The surface this nanobody covers is largely hydrophobic, a patch of leucine, isoleucine and valine side chains spread over strands and loops, with helices contributing a couple of arginines. It belongs to an integrating conjugative element protein of the PFL_4695 family, from Gammaproteobacteria.

Target sequence: MLPVNTPELIPGKVTSRSLQLPSIGALFLIGDDPDSRQWLSQHAARLAQLHAVGLVVNVSTIAGLQSLRTLAPDILLSPASGSELARRLQLQHYPVLITESTLTQQPSL

Starting nanobody: QVQLVESGGGVVQPGRSLRLSCAASGFISSIIIMGWYRQAPGKQRELVARILISDGRTNYADSVKGRFTISRDNSKNTMYLQMNSLKPEDTAVYYCAALDFGSGDLLYFHWGQGTQVTVSS

Predicted starting complex, target first:
């Protein structure tokens, strides 16, 4: 299961845009990098309110995954390749929240 | 393609229990999340419960926490919703849903046809 690598995605800025996806809830993408950790900590309460599920798309170790889970213990985090999502949504960067109507790095709205 | 079939709905009195089932068939190897949603007449569809396929972690809507339990039987590709202490507010059509990627052109959410749950005296 580990490591999980998504070469199409690296940490960086994501410009918000509209989506039209049929969705069973909110999904977000992160890695095990410091920017992802800061973003997760900053937005954990809102992500939990949305019942968001996180895909950890670049993570090398169980310790790294467990560290992320400790930052947001009320949020489901799954290590999974993000390559299909990256290609289909034309994404280059994380962290990012994906809902049925929005792709955004700023989930407070 | 993925097919989801719900069963187990019905009419029950308040305080009673029901167990919903969702059988998944077809190309299911790329499903990563399954869940239950519900829609009452005149209202928007809302999340009830979700389960992550890889490790079984779950989420619940606040309105059902402590009363409903989502679970999964890997050997049968079947997801369940145990609904205890049912209230009239739980009356709705309950939909099984799955988040799938890699089975089509885009990230794809599959929905079942729904099963009616009615809680009334």
């Amino acid at each position: 299961m580990l490591p999980v690598n998504t070469p199409e995605l690296i940490p960086g800025k994501v410009t918000s845009r509209s989506l039209q996806l049929p969705s069973i809830g909110a999904l977000f993408l992160i890695g095990d990098d410091p920017d992802s950790r800061q973003w997760l900590s900053q937005h954990a309460a809102r992500l939990a309110q949305l019942h968001a599920v996180g895909l950890v798309v670049n993570v090398s170790t169980i310790a790294g995954l467990q560290s992320l889970r400790t930052l947001a213990p009320d949020i489901l985090l799954s290590p999974a390749s993000g390559s299909e999502l990256a290609r289909r949504l034309q994404l280059q960067h994380y962290p990012v929240l994906i809902t049925e109507s929005t792709l955004t790095q700023q989930p407070s709205l | 393609q993925v097919q989801l079939v719900e069963s187990g709905g019905g009419v029950v009195q308040p305080g009673r229990s029901l167990r919903l089932s969702c059988a998944a068939s077809g190309f299911i190897s790329s499903i990563i999340i399954m869940g239950w949603y519900r829609q009452a007449p005149g209202k928007q569809r809302e999340l009830v419960a979700r389960i992550l396929i890889s490790d079984g972690r779950t989420n619940y809507a606040d309105s059902v926490k402590g009363r409903f339990t989502i679970s999964r039987d890997n050997s049968k590709n079947t997801m369940y919703l145990q609904m205890n202490s049912l209230k009239p507010e739980d009356t709705a059509v309950y939909y099984c849903a799955a988040l799938d990627f890699g089975s089509g052109d885009l990230l794809y959410f599959h929905w079942g046809q729904g099963t009616q749950v009615t809680v009334s005296s």

Every structure and effect on binding here comes from computation, not experiment. Residues are numbered sequentially along each chain rather than by an antibody scheme, and all mutations are in the nanobody.

## Variant 1: position 55

What is the net effect of mutating Asp55 to Tyr in CDR2?

Result: A net loss in predicted binding. Asp55 forms a salt bridge with Arg69 on a target helix, and the variant cannot be placed reliably on the target. Losing that charge pair is the likely cause.

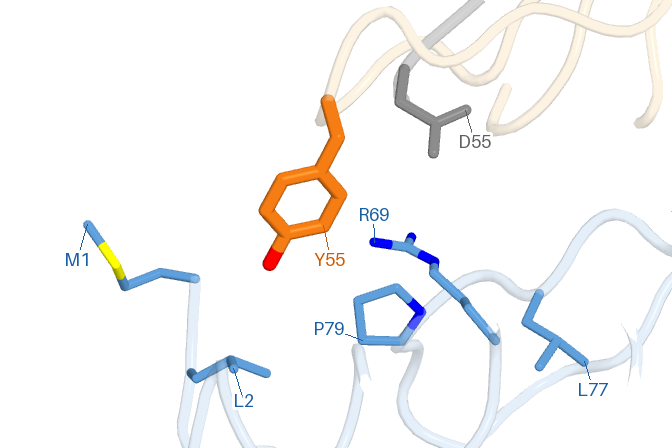
Asp55 to Tyr, with the old side chain in gray, the new one in orange and target residues, including Arg69, in blue. Only one of the repeated predictions is pictured each time, with dashes for its possible hydrogen bonds; the text counts only contacts that most of the models share.

## Variant 2: position 50

Is Arg50 to His in CDR2 bad news for binding?

Result: Yes, predicted binding suffers. Arg50 hydrogen-bonds to the backbone of target His51, whereas the variant's binding geometry is uncertain. Histidine may be too short to make that bond.

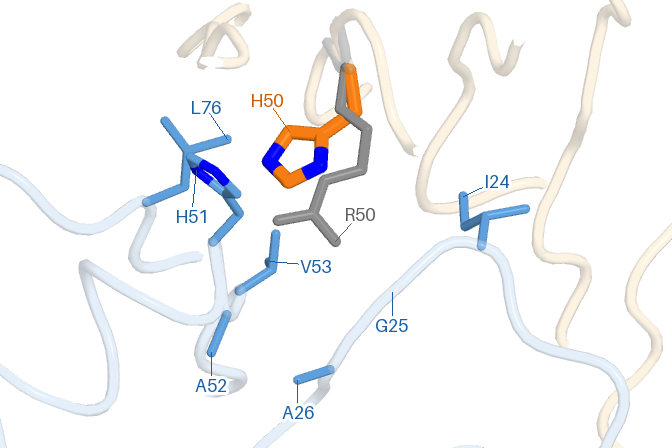
Arg50 to His, laid onto the earlier design's pose, near target His51, Ala52 and Val53.

## Variant 3: position 58

Is Thr58 to Ser in CDR2 beneficial, detrimental or neutral?

Result: Neutral, by prediction. Both side chains only graze target Leu76, so threonine's extra methyl group seems to matter little. The starting design stays.

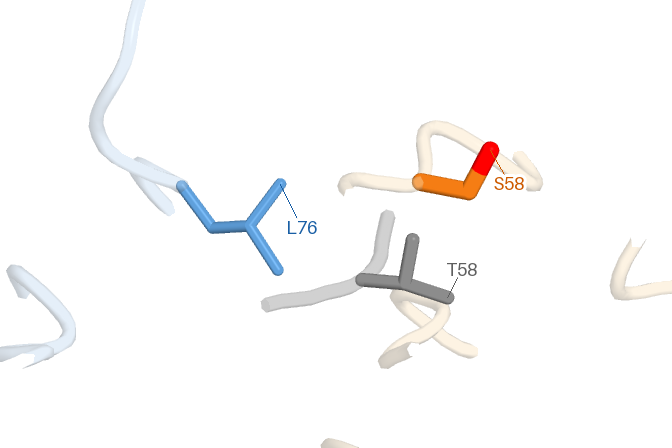
Thr58 to Ser beside target Leu76.

## Variant 4: position 107

Would Leu107 to Pro in CDR3 make binding worse or better?

Result: Better, in the model. Leucine rests against target Leu27 and Leu85, and proline keeps both while adding Ile24. Its compact ring probably suits this hydrophobic cluster and may stiffen the loop. Pro107 is carried forward.

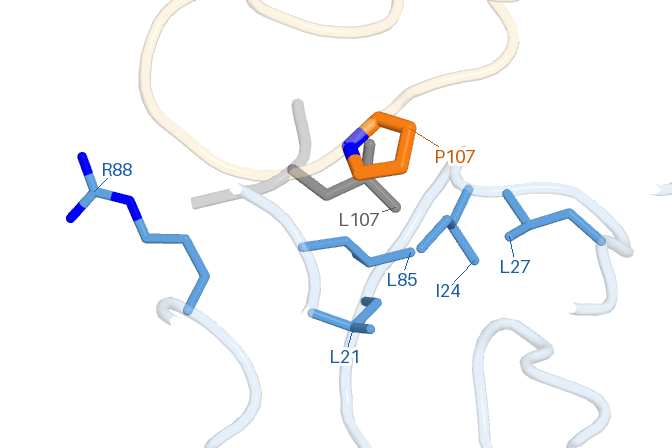
Leu107 to Pro among target Ile24, Leu27 and Leu85.

## Variant 5: position 54

Does Ser54 to Tyr in CDR2 give a better binder than the best design so far?

Result: Yes, it is predicted to be far better. Serine has no lasting contact, while tyrosine lies against target Met1, Leu65 and Pro79, plausibly burying hydrophobic surface that serine cannot reach.

CDR3 shifts too: binder Phe101 gains contact with target Leu27 and Glu84, and binder Tyr108 hydrogen-bonds to that glutamate, while Pro107 leaves target Leu27 and Leu85. Tyr54 is kept.

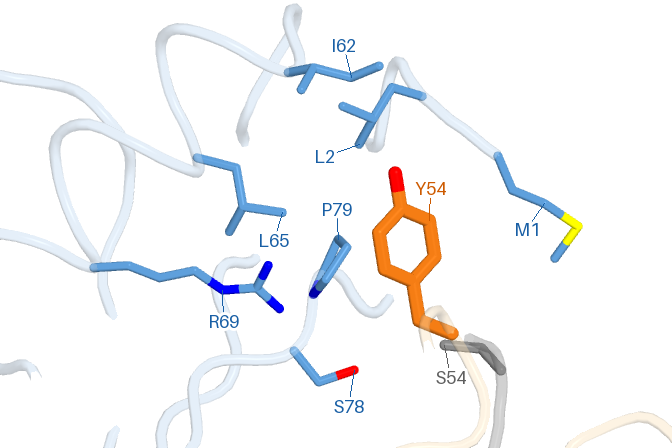
Ser54 to Tyr near target Met1, Leu65 and Pro79.

## Variant 6: positions 101, 104 and 108

Will the target be bound less tightly after Phe101 to Leu, Gly104 to Asp and Tyr108 to Lys, all in CDR3?

Result: No, about equally tightly, as modelled. Phe101 touches target Leu27, Leu55, Glu84 and Leu85, and leucine keeps only Leu55. Lys108 trades tyrosine's contacts, including hydrogen bonds to target Glu84 and Arg88, for Ser23. Position 104 retains its backbone hydrogen bond to target Arg88.

New packing elsewhere, such as binder Arg50 against target His51 and Leu76, may offset the losses. This variant is set aside.

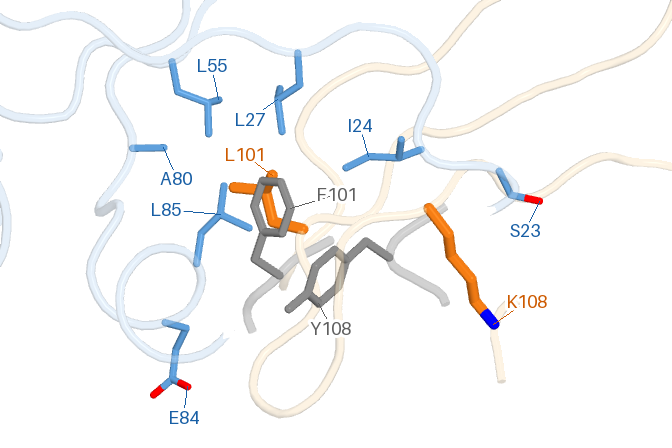
Tyr108 to Lys and Phe101 to Leu, with target Ser23, Leu55 and Glu84.

## Variant 7: position 108

What is the net effect of Tyr108 to Glu?

Result: A net loss in computed binding. Tyrosine contacts target Ile24, Glu84, Leu85 and Arg88, while glutamate only brushes Ser23. Since lysine is tolerated here alongside other mutations, the trouble may include repulsion from target Glu84 as well as the missing ring.

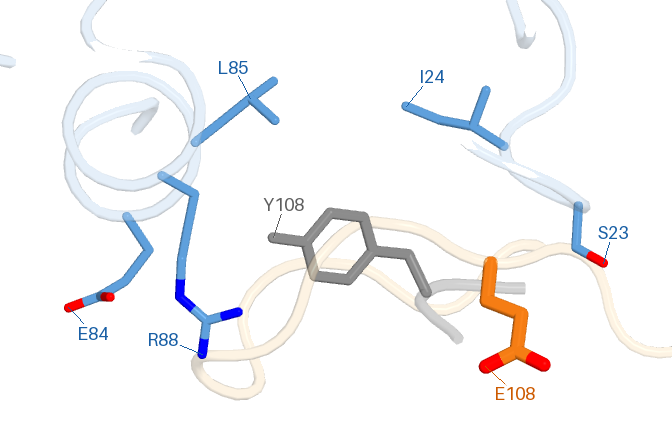
Tyr108 to Glu, with target Ser23, Glu84 and Arg88.

## Variant 8: position 54

Is Tyr54 to Trp bad news for binding?

Result: Yes, binding is expected to suffer. Tryptophan meets target Met1, Leu65 and Pro79 just as tyrosine does, so local contacts don't explain the drop. The larger ring may shift the overall fit, since binder Phe101 loses target Leu27, Glu84 and Leu85.

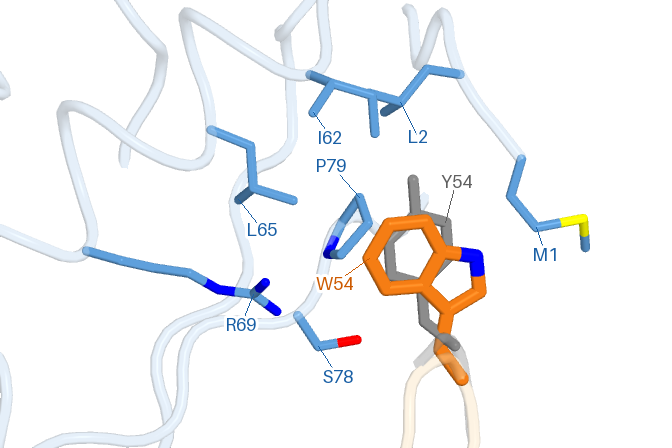
Tyr54 to Trp near target Met1, Leu65 and Pro79.

## Variant 9: positions 50, 52 and 101

Taken together, are Arg50 to Lys, Leu52 to Ile and Phe101 to Ser beneficial, detrimental or neutral?

Result: Strongly detrimental, by prediction. No dependable complex emerges. The mutations put at risk Arg50's bond to target His51, Leu52's packing against target Leu76 and Ser78, and Phe101's hydrophobic contacts, but none can be singled out.

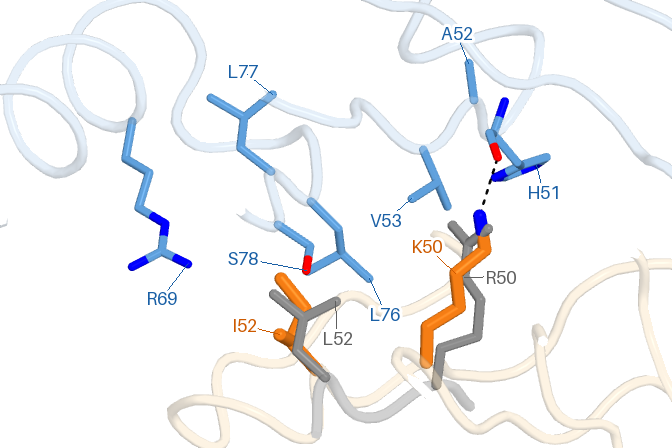
Leu52 to Ile and Arg50 to Lys, with target His51, Leu76 and Ser78.

## Variant 10: positions 101, 106 and 109

Would Phe101 to Leu, Leu106 to His and Phe109 to Tyr, all in CDR3, make binding worse or better?

Result: Better, as computed. His106 keeps leucine's contact with target Leu21 and adds a hydrogen bond to the Pro22 backbone, which a leucine side chain cannot make. Tyr109 preserves the backbone-to-backbone bond with target Ser23 while its packing moves from Ser23 to Ile24. Leu101 again holds only target Leu55.

Elsewhere, binder Leu99 gains target Val53 and binder Tyr108 loses target Glu84. A closer match to the target loop may explain the gain, though the credit belongs to the set. All three are carried forward.

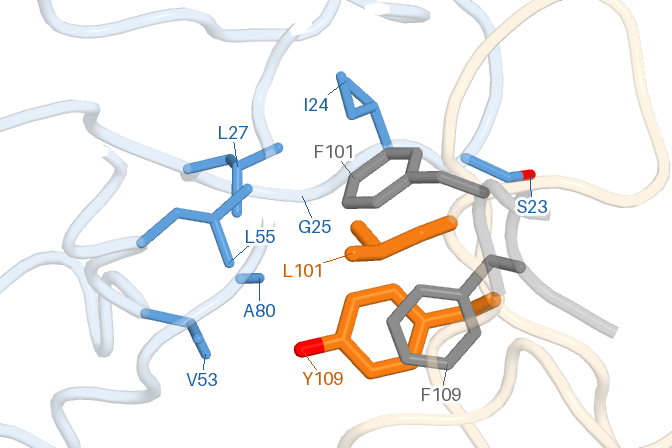
Phe101 to Leu and Phe109 to Tyr, with target Ser23, Ile24 and Leu55.

## Variant 11: position 99

Does Leu99 to Asn in CDR3 improve on the best design so far?

Result: No, it is a poorer binder in the model. Leucine sits against Val53 on a target strand, whereas asparagine only skims target Leu27. A polar amide probably suits this greasy spot badly. Binder His106 also loses its hold on target Leu21 and Pro22.

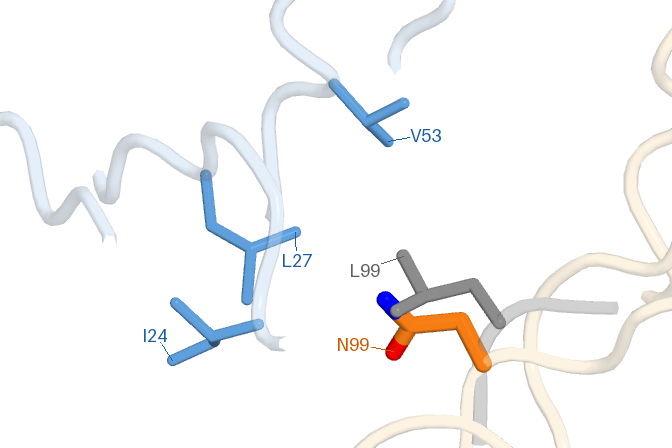
Leu99 to Asn near target Ile24, Leu27 and Val53.

## Variant 12: positions 32, 55 and 106

Will the target be bound less tightly after Ile32 to Leu, Asp55 to Trp and His106 to Leu?

Result: Yes, far less tightly, by prediction. The model finds no trustworthy arrangement. Ile32 in CDR1 makes only faint contact with target Val53 and Leu55, so the likelier causes are losing the salt bridge to target Arg69 and the hydrogen bond to Pro22. The effects cannot be separated here.

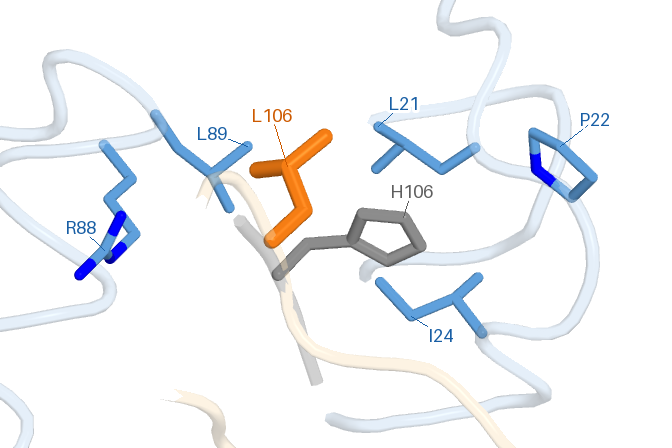
His106 to Leu near target Leu21 and Pro22.

## Variant 13: position 104

What is the net effect of Gly104 to Asn?

Result: Essentially none is predicted. A glancing contact with target Arg88 becomes a backbone hydrogen bond, and binder His106 gains packing against target Pro22 and Ile24. The contacts don't explain why this brings no benefit. Gly104 stays.

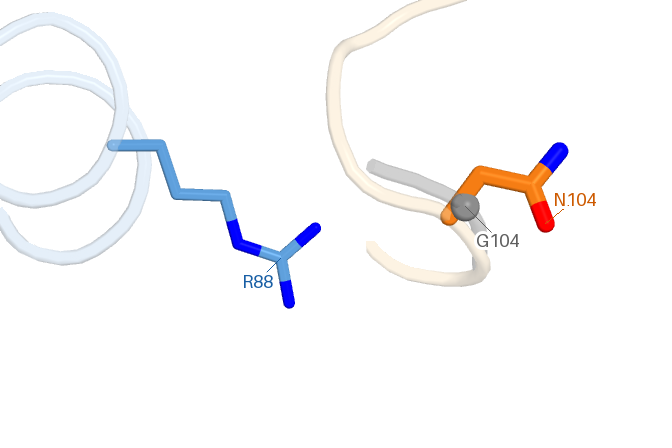
Gly104 to Asn beside target Arg88.

## Variant 14: position 57

Is Arg57 to Ser in CDR2 bad news for binding?

Result: No, the prediction is neutral. Arg57 leans on target Arg69, bringing like charges together, while serine hardly reaches Arg69 or Leu76. Reduced repulsion and lost packing may cancel out. Arg57 stays.

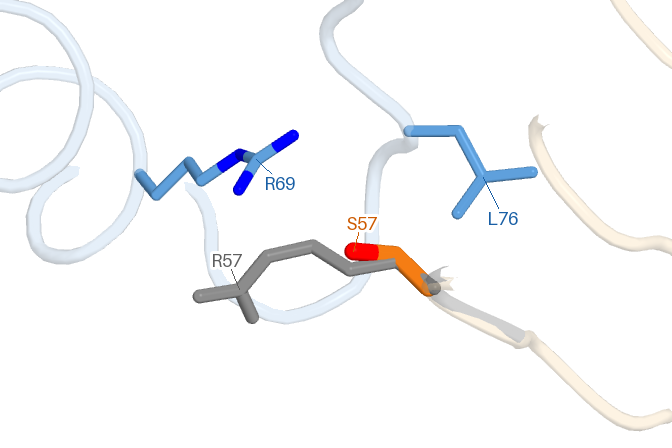
Arg57 to Ser near target Arg69 and Leu76.

## Variant 15: positions 50, 52 and 109

Which label fits Arg50 to Ser, Leu52 to Phe and Tyr109 to Ile together: beneficial, detrimental or neutral?

Result: Detrimental, with a large predicted loss. The original residues contact target His51, Ser78, and Ser23 with Ile24, respectively, and the variant cannot be positioned with any certainty. Losing Arg50 may contribute, as in variant 2, but the other mutations could too.

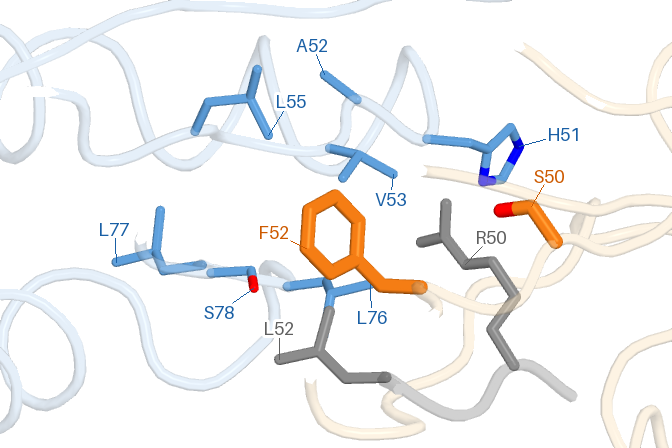
Leu52 to Phe and Arg50 to Ser, with target His51, Leu76 and Ser78.

## Variant 16: position 102

Would Gly102 to Gln in CDR3 make binding worse or better?

Result: Neither, as modelled. Glycine has no consistent partner and glutamine merely brushes target Glu84, suggesting a peripheral position. Gly102 stays.

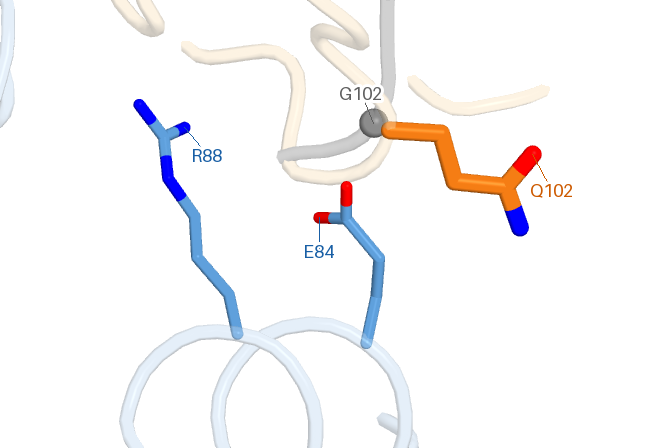
Gly102 to Gln, with target Glu84 and Arg88.

## Variant 17: position 54

Is the Tyr54 to Phe version a better binder than the best design so far?

Result: No, they are predicted to be on par. In this design tyrosine rests on target Pro79, and phenylalanine touches Ile62 and Leu65 as well. The ring appears to matter more than the hydroxyl. Tyr54 stays.

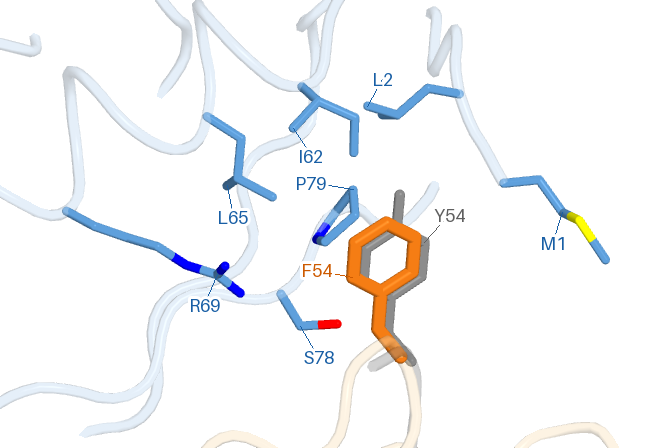
Tyr54 to Phe near target Ile62, Leu65 and Pro79.

## What this target wants

The best design overall is variant 10, predicted to bind far better than the start and with a confidently modelled interface. It carries Ser54 to Tyr, Phe101 to Leu, Leu106 to His, Leu107 to Pro and Phe109 to Tyr.

Final nanobody: QVQLVESGGGVVQPGRSLRLSCAASGFISSIIIMGWYRQAPGKQRELVARILIYDGRTNYADSVKGRFTISRDNSKNTMYLQMNSLKPEDTAVYYCAALDLGSGDHPYYHWGQGTQVTVSS

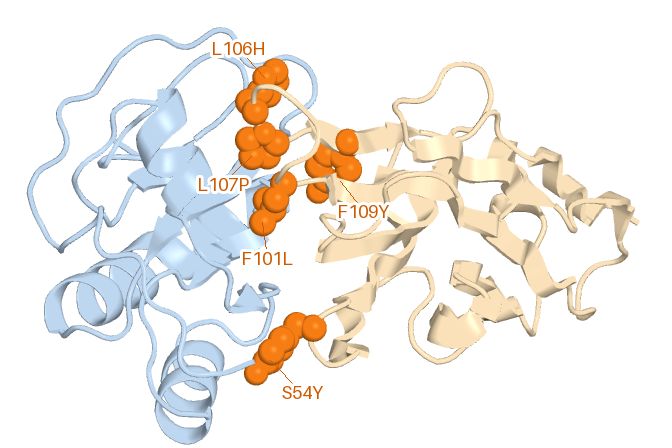
The whole final complex, with the target in pale blue, the binder in pale orange and side chains that differ from the start as orange spheres.

In CDR2, the predictions favor tyrosine or phenylalanine at 54 against target Pro79, aspartate at 55 to pair with target Arg69, and a long arginine at 50 to reach the backbone of target His51.

In CDR3, they favor hydrophobic side chains: leucine at 99 on target Val53, and proline at 107 among target Ile24, Leu27 and Leu85. Leu101, His106 and Tyr109 are favored as a group, touching target Leu55 and engaging the loop from Leu21 to Ile24 through packing and hydrogen bonds to its backbone.

The substitutions tried at binder positions 57, 58, 102 and 104 make little computed difference. The predictions argue against replacing Arg50, putting an aromatic at 55, enlarging 54 to tryptophan, or introducing asparagine at 99 or glutamate at 108.